Redesigning a minibinder for chemical-damaging agent resistance protein C

The target is chemical-damaging agent resistance protein C from Alphaproteobacteria.

Target sequence: MGRRSKAIMTDILDTRFEGREMKINQNNVYLGDDINLIAKEPALKQISVAVGWDSKAFGGMDVDVDISLFLLDRDDMTRENQDFVFYNNMEAYNGAVKHEGDNRTGAGDGDDETMLFDLHGIPFDVTRIVFVYSIYRGKERDQNLGLVKNSYIRLKNAETDHEIVRFNLDEHFKDTEETAAIVGSINREGPKWHFTPRIEKFTGGLAEIATNFGCTIIRQ

Starting minibinder sequence: MRSEREREFLELVAERIRKGMRRKGPELDPGLIFFLLWMLRRAGFSEEEAEEILREAIELARQ

Predicted complex (target, then binder):
Amino acid sequence: MGRRSKAIMTDILDTRFEGREMKINQNNVYLGDDINLIAKEPALKQISVAVGWDSKAFGGMDVDVDISLFLLDRDDMTRENQDFVFYNNMEAYNGAVKHEGDNRTGAGDGDDETMLFDLHGIPFDVTRIVFVYSIYRGKERDQNLGLVKNSYIRLKNAETDHEIVRFNLDEHFKDTEETAAIVGSINREGPKWHFTPRIEKFTGGLAEIATNFGCTIIRQ
Amino acid sequence: MRSEREREFLELVAERIRKGMRRKGPELDPGLIFFLLWMLRRAGFSEEEAEEILREAIELARQ
Repeated sequence: MGRRSKAIMTDILDTRFEGREMKINQNNVYLGDDINLIAKEPALKQISVAVGWDSKAFGGMDVDVDISLFLLDRDDMTRENQDFVFYNNMEAYNGAVKHEGDNRTGAGDGDDETMLFDLHGIPFDVTRIVFVYSIYRGKERDQNLGLVKNSYIRLKNAETDHEIVRFNLDEHFKDTEETAAIVGSINREGPKWHFTPRIEKFTGGLAEIATNFGCTIIRQ
Repeated sequence: MRSEREREFLELVAERIRKGMRRKGPELDPGLIFFLLWMLRRAGFSEEEAEEILREAIELARQ
């Protein structure tokens, strides 16, 4: 009963695989897409942005993945310290933006970290929110995003837990030597919000990203 | 004697570093250091003042 048993068997397996993947992953989005979140979820008030990856413990390697976000104006600039949200600055705009940290173990069947957004509480001047995967102390530890497996970013309606969009990152992180990357954004367009999958890798890591968004750092 | 404002920021920065050490271990987090320098500069401290406050805060956090 090998792979060469019959051409009919091969055809059946190919058909089933394609059909099953298509049905299971209807919320998948890809580079070049631009998704009107309000059109897909008309009563959307609160967004849960969730990220996940498989922890890699093989060989004793300790890889610490961080998820950060930047709140940007129309010029793609932060305006205040609260516009950089990460594990040590977990809340902005009176709780309208929250980084909830690790609410689950890395068991491989749930989200590793979530961020919550109350869309009405986000200031009008914030027109874009950018999401960043980074490796904690990656340069010092000779670690990079290429080590991160089974990774994704997805957006859910926080009130219903209904998944709206999902962007799988594995093919984009393969062979990546950078320690930080922008992986998506939500963007204000009039009364609507859109999700845009993005992959932008930065040789200078998270510090370069922050600098580009107007978070001035004292020289190296 | 350090100004009251400088002392308040010293204590704030030291507590942020302690929080980072509780979450990430005893090594300094480069991203947190970047954020704290940025916060100090936006509060009006010069580059030299911000670095001095940060250095002292690191020492306090490690005690």

Every structure and every change in binding described here is a computed prediction, not a laboratory measurement.

1. Problem: R16N shortens Arg16 in the binder's first helix, which forms backbone-mediated hydrogen bonds with the target's Asn88. Does R16N improve predicted binding to the target? Solution: No, it makes predicted binding worse. The mutant cannot be placed reliably on the target, so its contacts are unknown. Asparagine may be too short to preserve the link to target Asn88. The starting design remains the baseline.

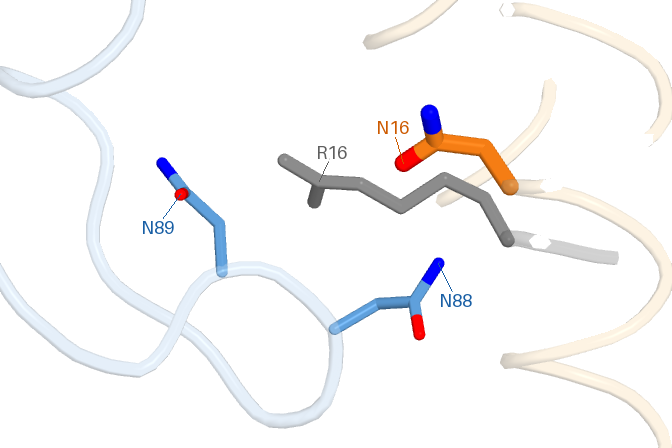
R16N beside target Asn88 and Asn89, with the old side chain in gray, the new one in orange and target residues in blue. The close-ups each come from a single predicted structure, whose polar contacts are dashed; only those that persist from model to model count as bonds in the text.

2. Problem: F34P puts proline in the binder's second helix, where Phe34 rests against the target's Ala210, Cys215 and Ile217. How is modelled binding affected by F34P? Solution: Negatively. Proline only grazes target Ile217 and Ile218. Binder Arg16 gains contact with target Asn89, but the binder's loop residues Glu27 and Leu28 lose interactions with target Arg137, and Glu27 loses its salt bridge to target Arg141. Proline lacks a backbone amide hydrogen, so it may distort the helix and the preceding loop.

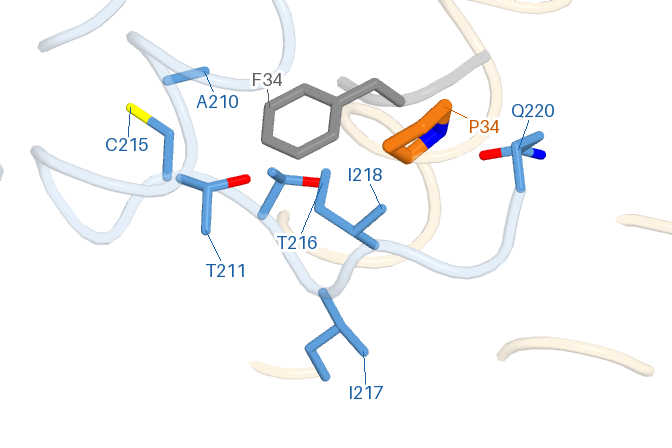
F34P with target Ala210, Cys215, Ile217 and Ile218.

3. Problem: L32M changes Leu32, a second-helix residue that nestles against the target's Phe86 and Asn88. Is L32M predicted to make this a better binder? Solution: No, a much worse one. No dependable bound arrangement emerges. Both side chains are hydrophobic, so the likely issue is shape: branched leucine may fit this surface in a way that the more flexible methionine cannot.

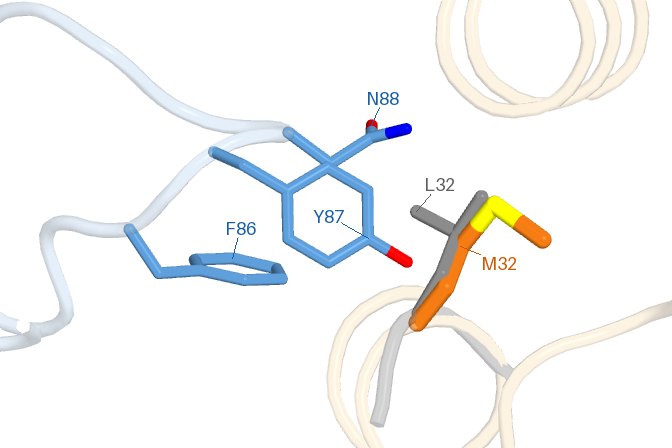
L32M with target Phe86, Tyr87 and Asn88.

4. Problem: P30G removes the ring of Pro30, which begins the binder's second helix and leans on the target's Arg137. What is the predicted binding consequence of P30G? Solution: None. Glycine makes no consistent target contact, and binder Glu27 loses its salt bridge to target Arg141. Either these interactions contribute little, or the added backbone freedom offsets their loss. The baseline stays as it is.

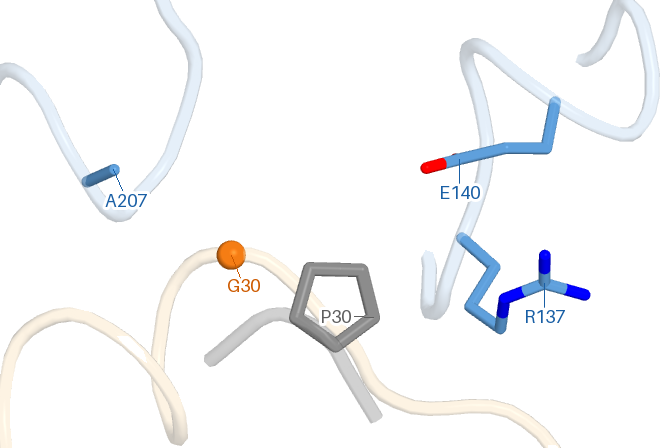
P30G with target Arg137, Glu140 and Ala207.

5. Problem: L28W enlarges Leu28, a binder loop residue whose backbone hydrogen bonds to the target's Arg137. True or false: compared with the baseline, L28W changes predicted binding very little. Solution: False; predicted binding deteriorates. The mutant's position on the target is uncertain. Since the original bond uses the binder's backbone, tryptophan may act indirectly, with its bulky rings changing how the loop sits.

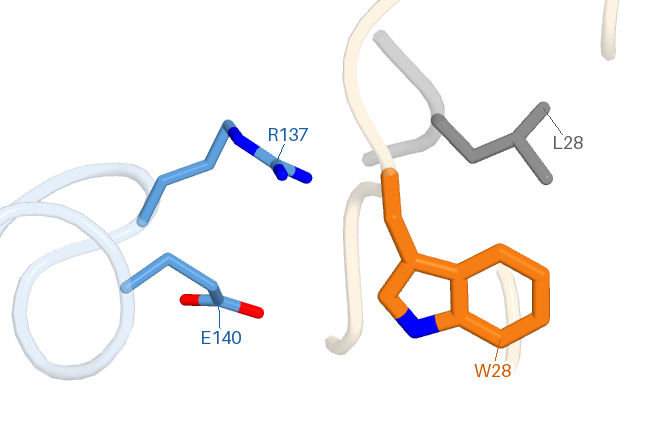
L28W with target Arg137 and Glu140.

6. Problem: W38T puts a small polar residue in the binder's second helix, where Trp38 spreads across the target's Thr78, Glu80, Asn81, Phe84, Cys215 and Thr216. Does W38T improve computed binding? Solution: Yes, and this mutant becomes the baseline. Threonine only brushes target Asn81. Binder Arg42 trades its hydrogen bond to the backbone of target Arg79 for bonds to target Thr78, and binder Asp29 gains contact with target Arg137. Meanwhile, binder Glu27 and Phe34 lose their respective contacts with target Arg141 and Cys215. Removing the large ring may let neighboring residues settle more favorably.

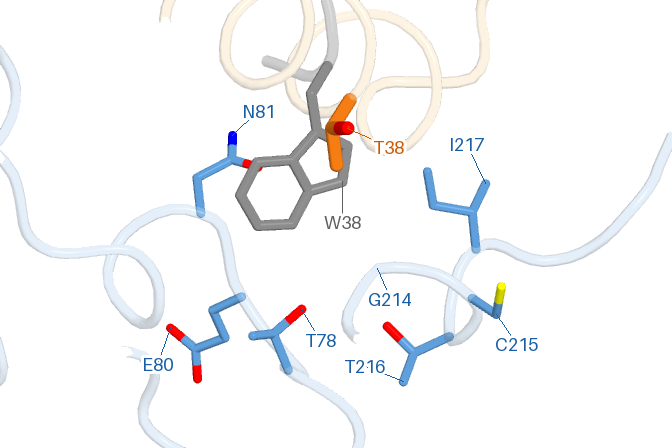
W38T with target Thr78, Glu80, Asn81, Cys215 and Thr216.

7. Problem: R42Q removes the charge of Arg42 in the binder's second helix, which now hydrogen bonds to the target's Thr78 and Asn81 and to the backbone of its Thr78 and Glu80. How is predicted binding affected by R42Q? Solution: Very negatively. Glutamine manages only a hydrogen bond to the backbone of target Asn81. Further away, binder Arg16, Glu27 and Asp29 lose interactions with target Asn88, Tyr136 and Arg137, respectively. Arginine's reach, hydrogen bond donors and positive charge probably suit this polar, acidic patch.

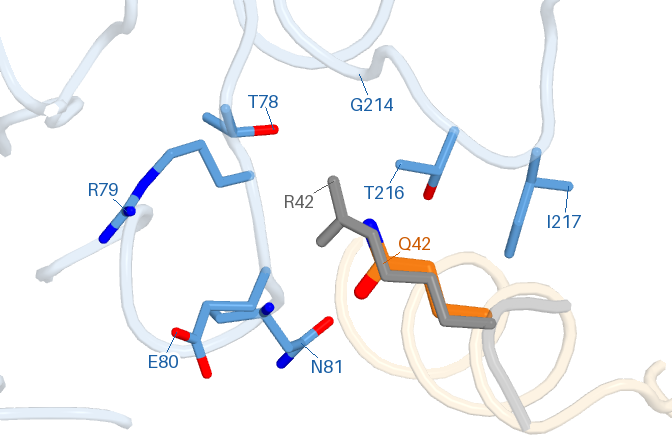
R42Q with target Thr78, Arg79, Glu80 and Asn81.

8. Problem: P30G returns, this time on the baseline carrying W38T, where binder Pro30 only skims the target's Glu140 and Ala207. Is P30G expected to make this a better binder? Solution: Yes, it is, and it joins W38T in the baseline. Glycine makes just a glancing contact with target Ala207, so direct contacts do not explain the gain. Flexibility at the start of the helix may become useful once binder Trp38 is gone. A substitution that is neutral in one background can matter in another.

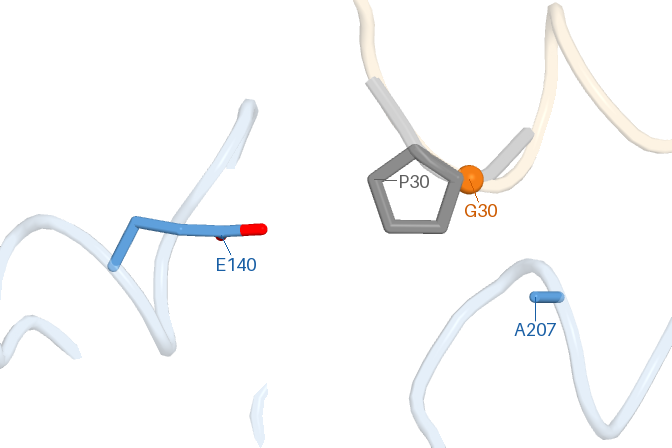
P30G with target Glu140 and Ala207.

9. Problem: R42S places serine at binder Arg42, which lies against the target's Glu80 and hydrogen bonds to that residue's backbone, as well as to target Thr78 and Asn81. What verdict describes the modelled binding consequence of R42S? Solution: Decline. The drop is large, and the mutant has no trustworthy placement on the target. Together with the glutamine result, this suggests that polarity alone cannot replace arginine's length and charged tip.

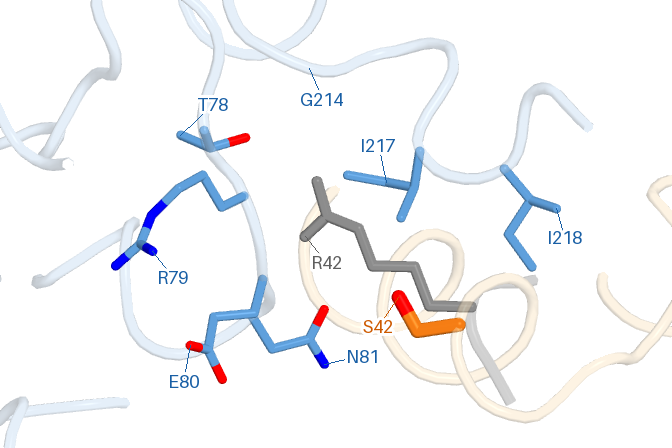
R42S with target Thr78, Arg79, Glu80 and Asn81.

10. Problem: G30N adds a side chain at the start of the binder's second helix, where Gly30 lightly touches the target's Ala207. True or false: compared with the baseline, G30N leaves computed binding almost unchanged. Solution: False; computed binding weakens. Asparagine makes the same faint contact, so the contacts offer no explanation. In this background glycine outperforms both proline and asparagine, perhaps because of its small size or backbone freedom.

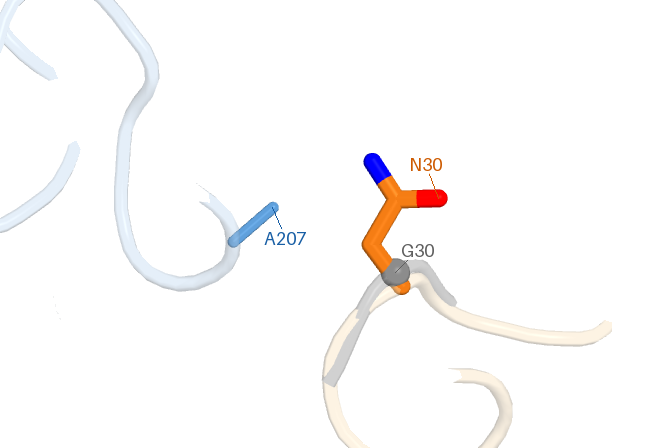
G30N with target Ala207.

11. Problem: L28F introduces an aromatic ring at the binder's loop residue Leu28, which holds the target's Arg137 through a backbone hydrogen bond. Does L28F improve predicted binding? Solution: No, it makes predicted binding much worse. Phenylalanine keeps the backbone bond, leaving the cause unclear. Since tryptophan also fares poorly here, the loop may accommodate leucine more easily than a rigid aromatic side chain.

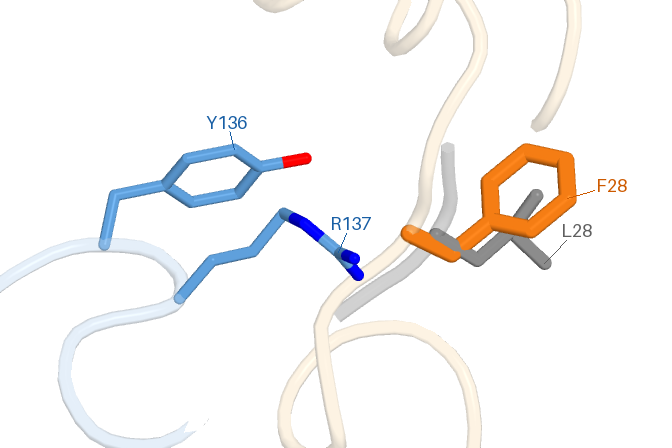
L28F with target Tyr136 and Arg137.

12. Problem: F34V trims Phe34 in the binder's second helix, which in the current baseline sits against the target's Ala207. How is modelled binding affected by F34V? Solution: Positively, by a wide margin, and the baseline now carries F34V alongside P30G and W38T. Valine fits against both target Ala207 and Cys215. A compact hydrophobic group probably lets the helix sit more snugly on these small residues. Unlike proline, tried here in the starting design, valine also preserves the helix's backbone hydrogen bonding.

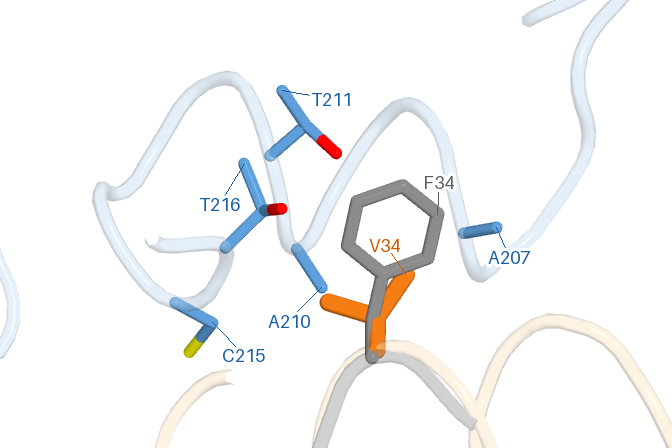
F34V with target Ala207, Ala210 and Cys215.

13. Problem: M39L exchanges hydrophobic side chains in the binder's second helix, where Met39 lies against the target's Asn81. Is M39L predicted to make this a better binder? Solution: No, it is about the same. Leucine meets the same target residue, suggesting that either medium-sized side chain can supply this contact. The baseline keeps methionine.

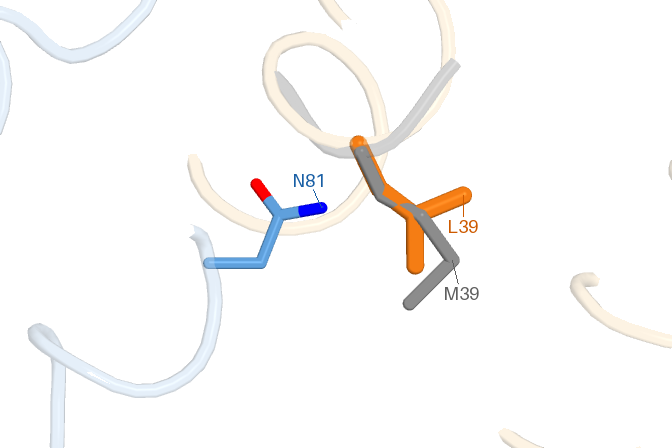
M39L with target Asn81.

14. Problem: D29A removes the carboxylate of Asp29, a binder loop residue that hydrogen bonds to the target's Tyr87 and tucks against both that ring and target Tyr136. What does D29A mean for predicted binding? Solution: Decline. It is a steep one, and the mutant has no reliable bound structure. Alanine's methyl group cannot accept a hydrogen bond, so the loop probably loses an anchor on these tyrosines.

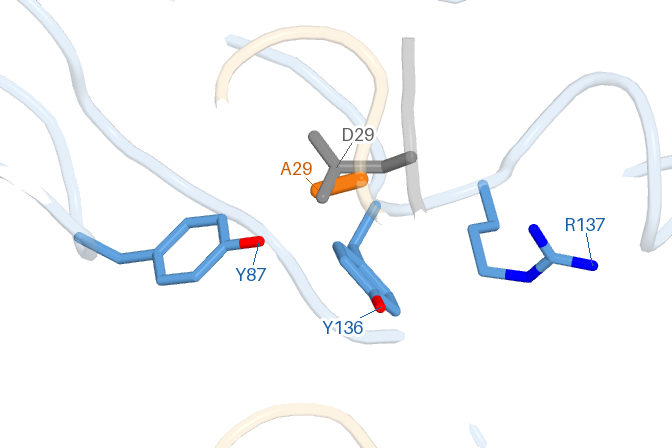
D29A, with the mutant laid onto the baseline's pose, beside target Tyr87, Tyr136 and Arg137.

15. Problem: F35Y adds a hydroxyl to Phe35, which extends from the binder's second helix to the target's Asn81, Phe84, Phe86 and Asn89. True or false: compared with the baseline, F35Y changes modelled binding very little. Solution: True. Tyrosine contacts the same residues. The shared ring appears to do the work, while this partly polar site tolerates the hydroxyl without rewarding it. Phenylalanine stays in the baseline.

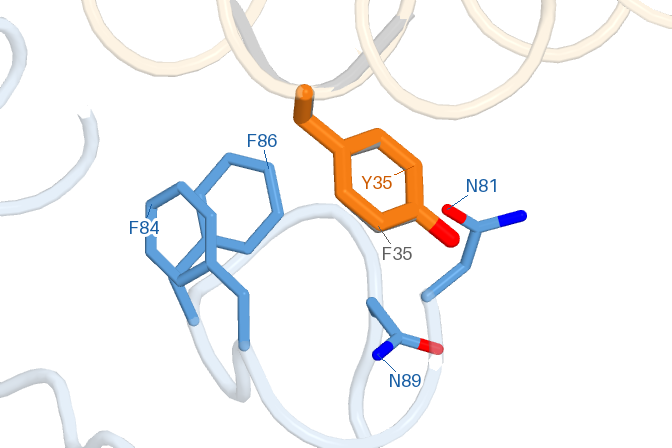
F35Y with target Asn81, Phe84, Phe86 and Asn89.

16. Problem: R23V puts a short, uncharged side chain in the binder's first helix, where Arg23 rests on the target's Tyr87. Does R23V improve computed binding? Solution: No, it is roughly neutral. Valine scarcely reaches the tyrosine, which suggests that neither close packing nor positive charge matters much at this position. The substitution is not carried forward.

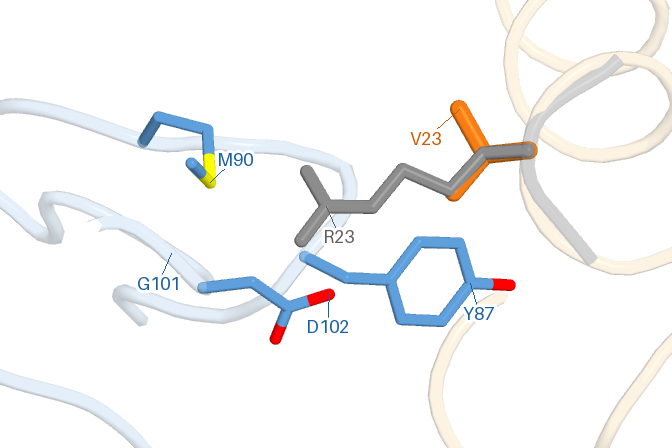
R23V with target Tyr87, Met90, Gly101 and Asp102.

17. Problem: F35I puts a branched aliphatic side chain in place of binder Phe35, whose ring sits among the target's Asn81, Phe84, Phe86 and Asn89. Is F35I expected to make this a better binder? Solution: No, a far worse one. Isoleucine still meets the target's phenylalanines but loses the asparagines. Given that tyrosine is tolerated, the site seems to need a broad, flat ring to span it.

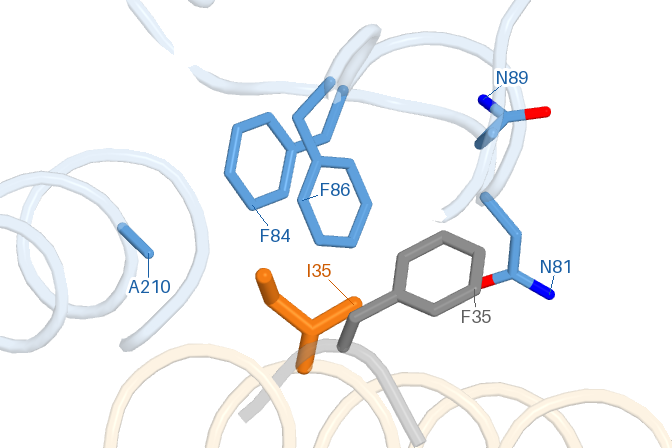
F35I with target Asn81, Phe84, Phe86 and Asn89.

18. Problem: R41P changes Arg41, a residue in the binder's second helix with no persistent target contact. What verdict sums up the predicted binding consequence of R41P? Solution: Decline. The loss is large, and the baseline stands. Proline gains contact with target Ile218, but neighboring binder Arg42 loses its hydrogen bond to the backbone of target Thr78. Proline probably disturbs the helix that positions this arginine, costing more than the new contact provides.

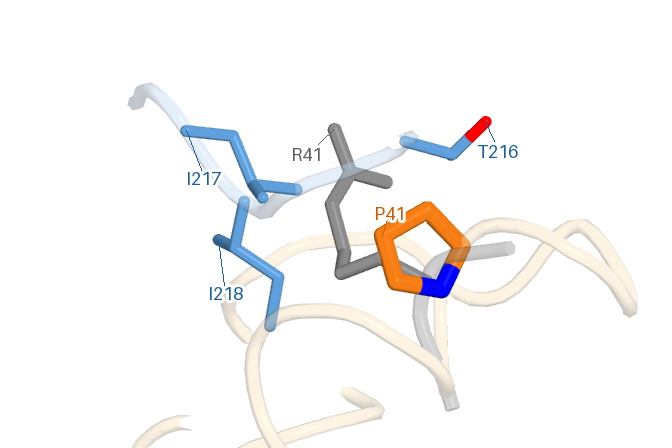
R41P, with the baseline laid onto the mutant's pose, beside target Thr216, Ile217 and Ile218.

The best design overall combines P30G, F34V and W38T, and its predicted binding is far better than that of the start, with a confidently modelled interface.

Final sequence: MRSEREREFLELVAERIRKGMRRKGPELDGGLIVFLLTMLRRAGFSEEEAEEILREAIELARQ

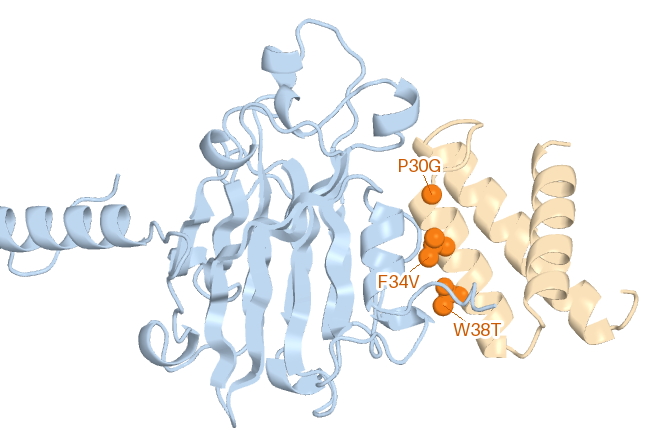
The whole final complex, with the target in pale blue, the binder in pale orange and the side chains that differ from the start as orange spheres.

What does this target want from a binder? The predictions favor a hydrophobic center flanked by polar anchors. At the center, binder Leu32 meets target Phe86 and Asn88, while an aromatic ring at binder position 35, either phenylalanine or tyrosine, spans target Asn81, Phe84, Phe86 and Asn89. The favored anchors are binder Arg16 at target Asn88, binder Asp29 at target Tyr87, and binder Arg42 at target Thr78, Glu80 and Asn81. Binder Lys24 also forms salt bridges with target Asp64 and Asp66, and binder Glu27 contacts target Tyr136 and Arg137, although no mutant tests either position.

Facing the target's Ala207 and Cys215, the predictions favor small binder residues: valine at 34, threonine at 38 and, once that threonine is present, glycine at 30. In the final design, binder Thr38 hydrogen bonds to the backbone of target Cys215 and Thr216. Binder positions 23 and 39 appear more forgiving, accepting valine and leucine, respectively.

On the binder, the predictions argue against proline within the second helix at 34 or 41, aromatic rings at 28, asparagine at 30, methionine at 32, isoleucine at 35, and shorter replacements for the polar anchors at 16, 29 and 42.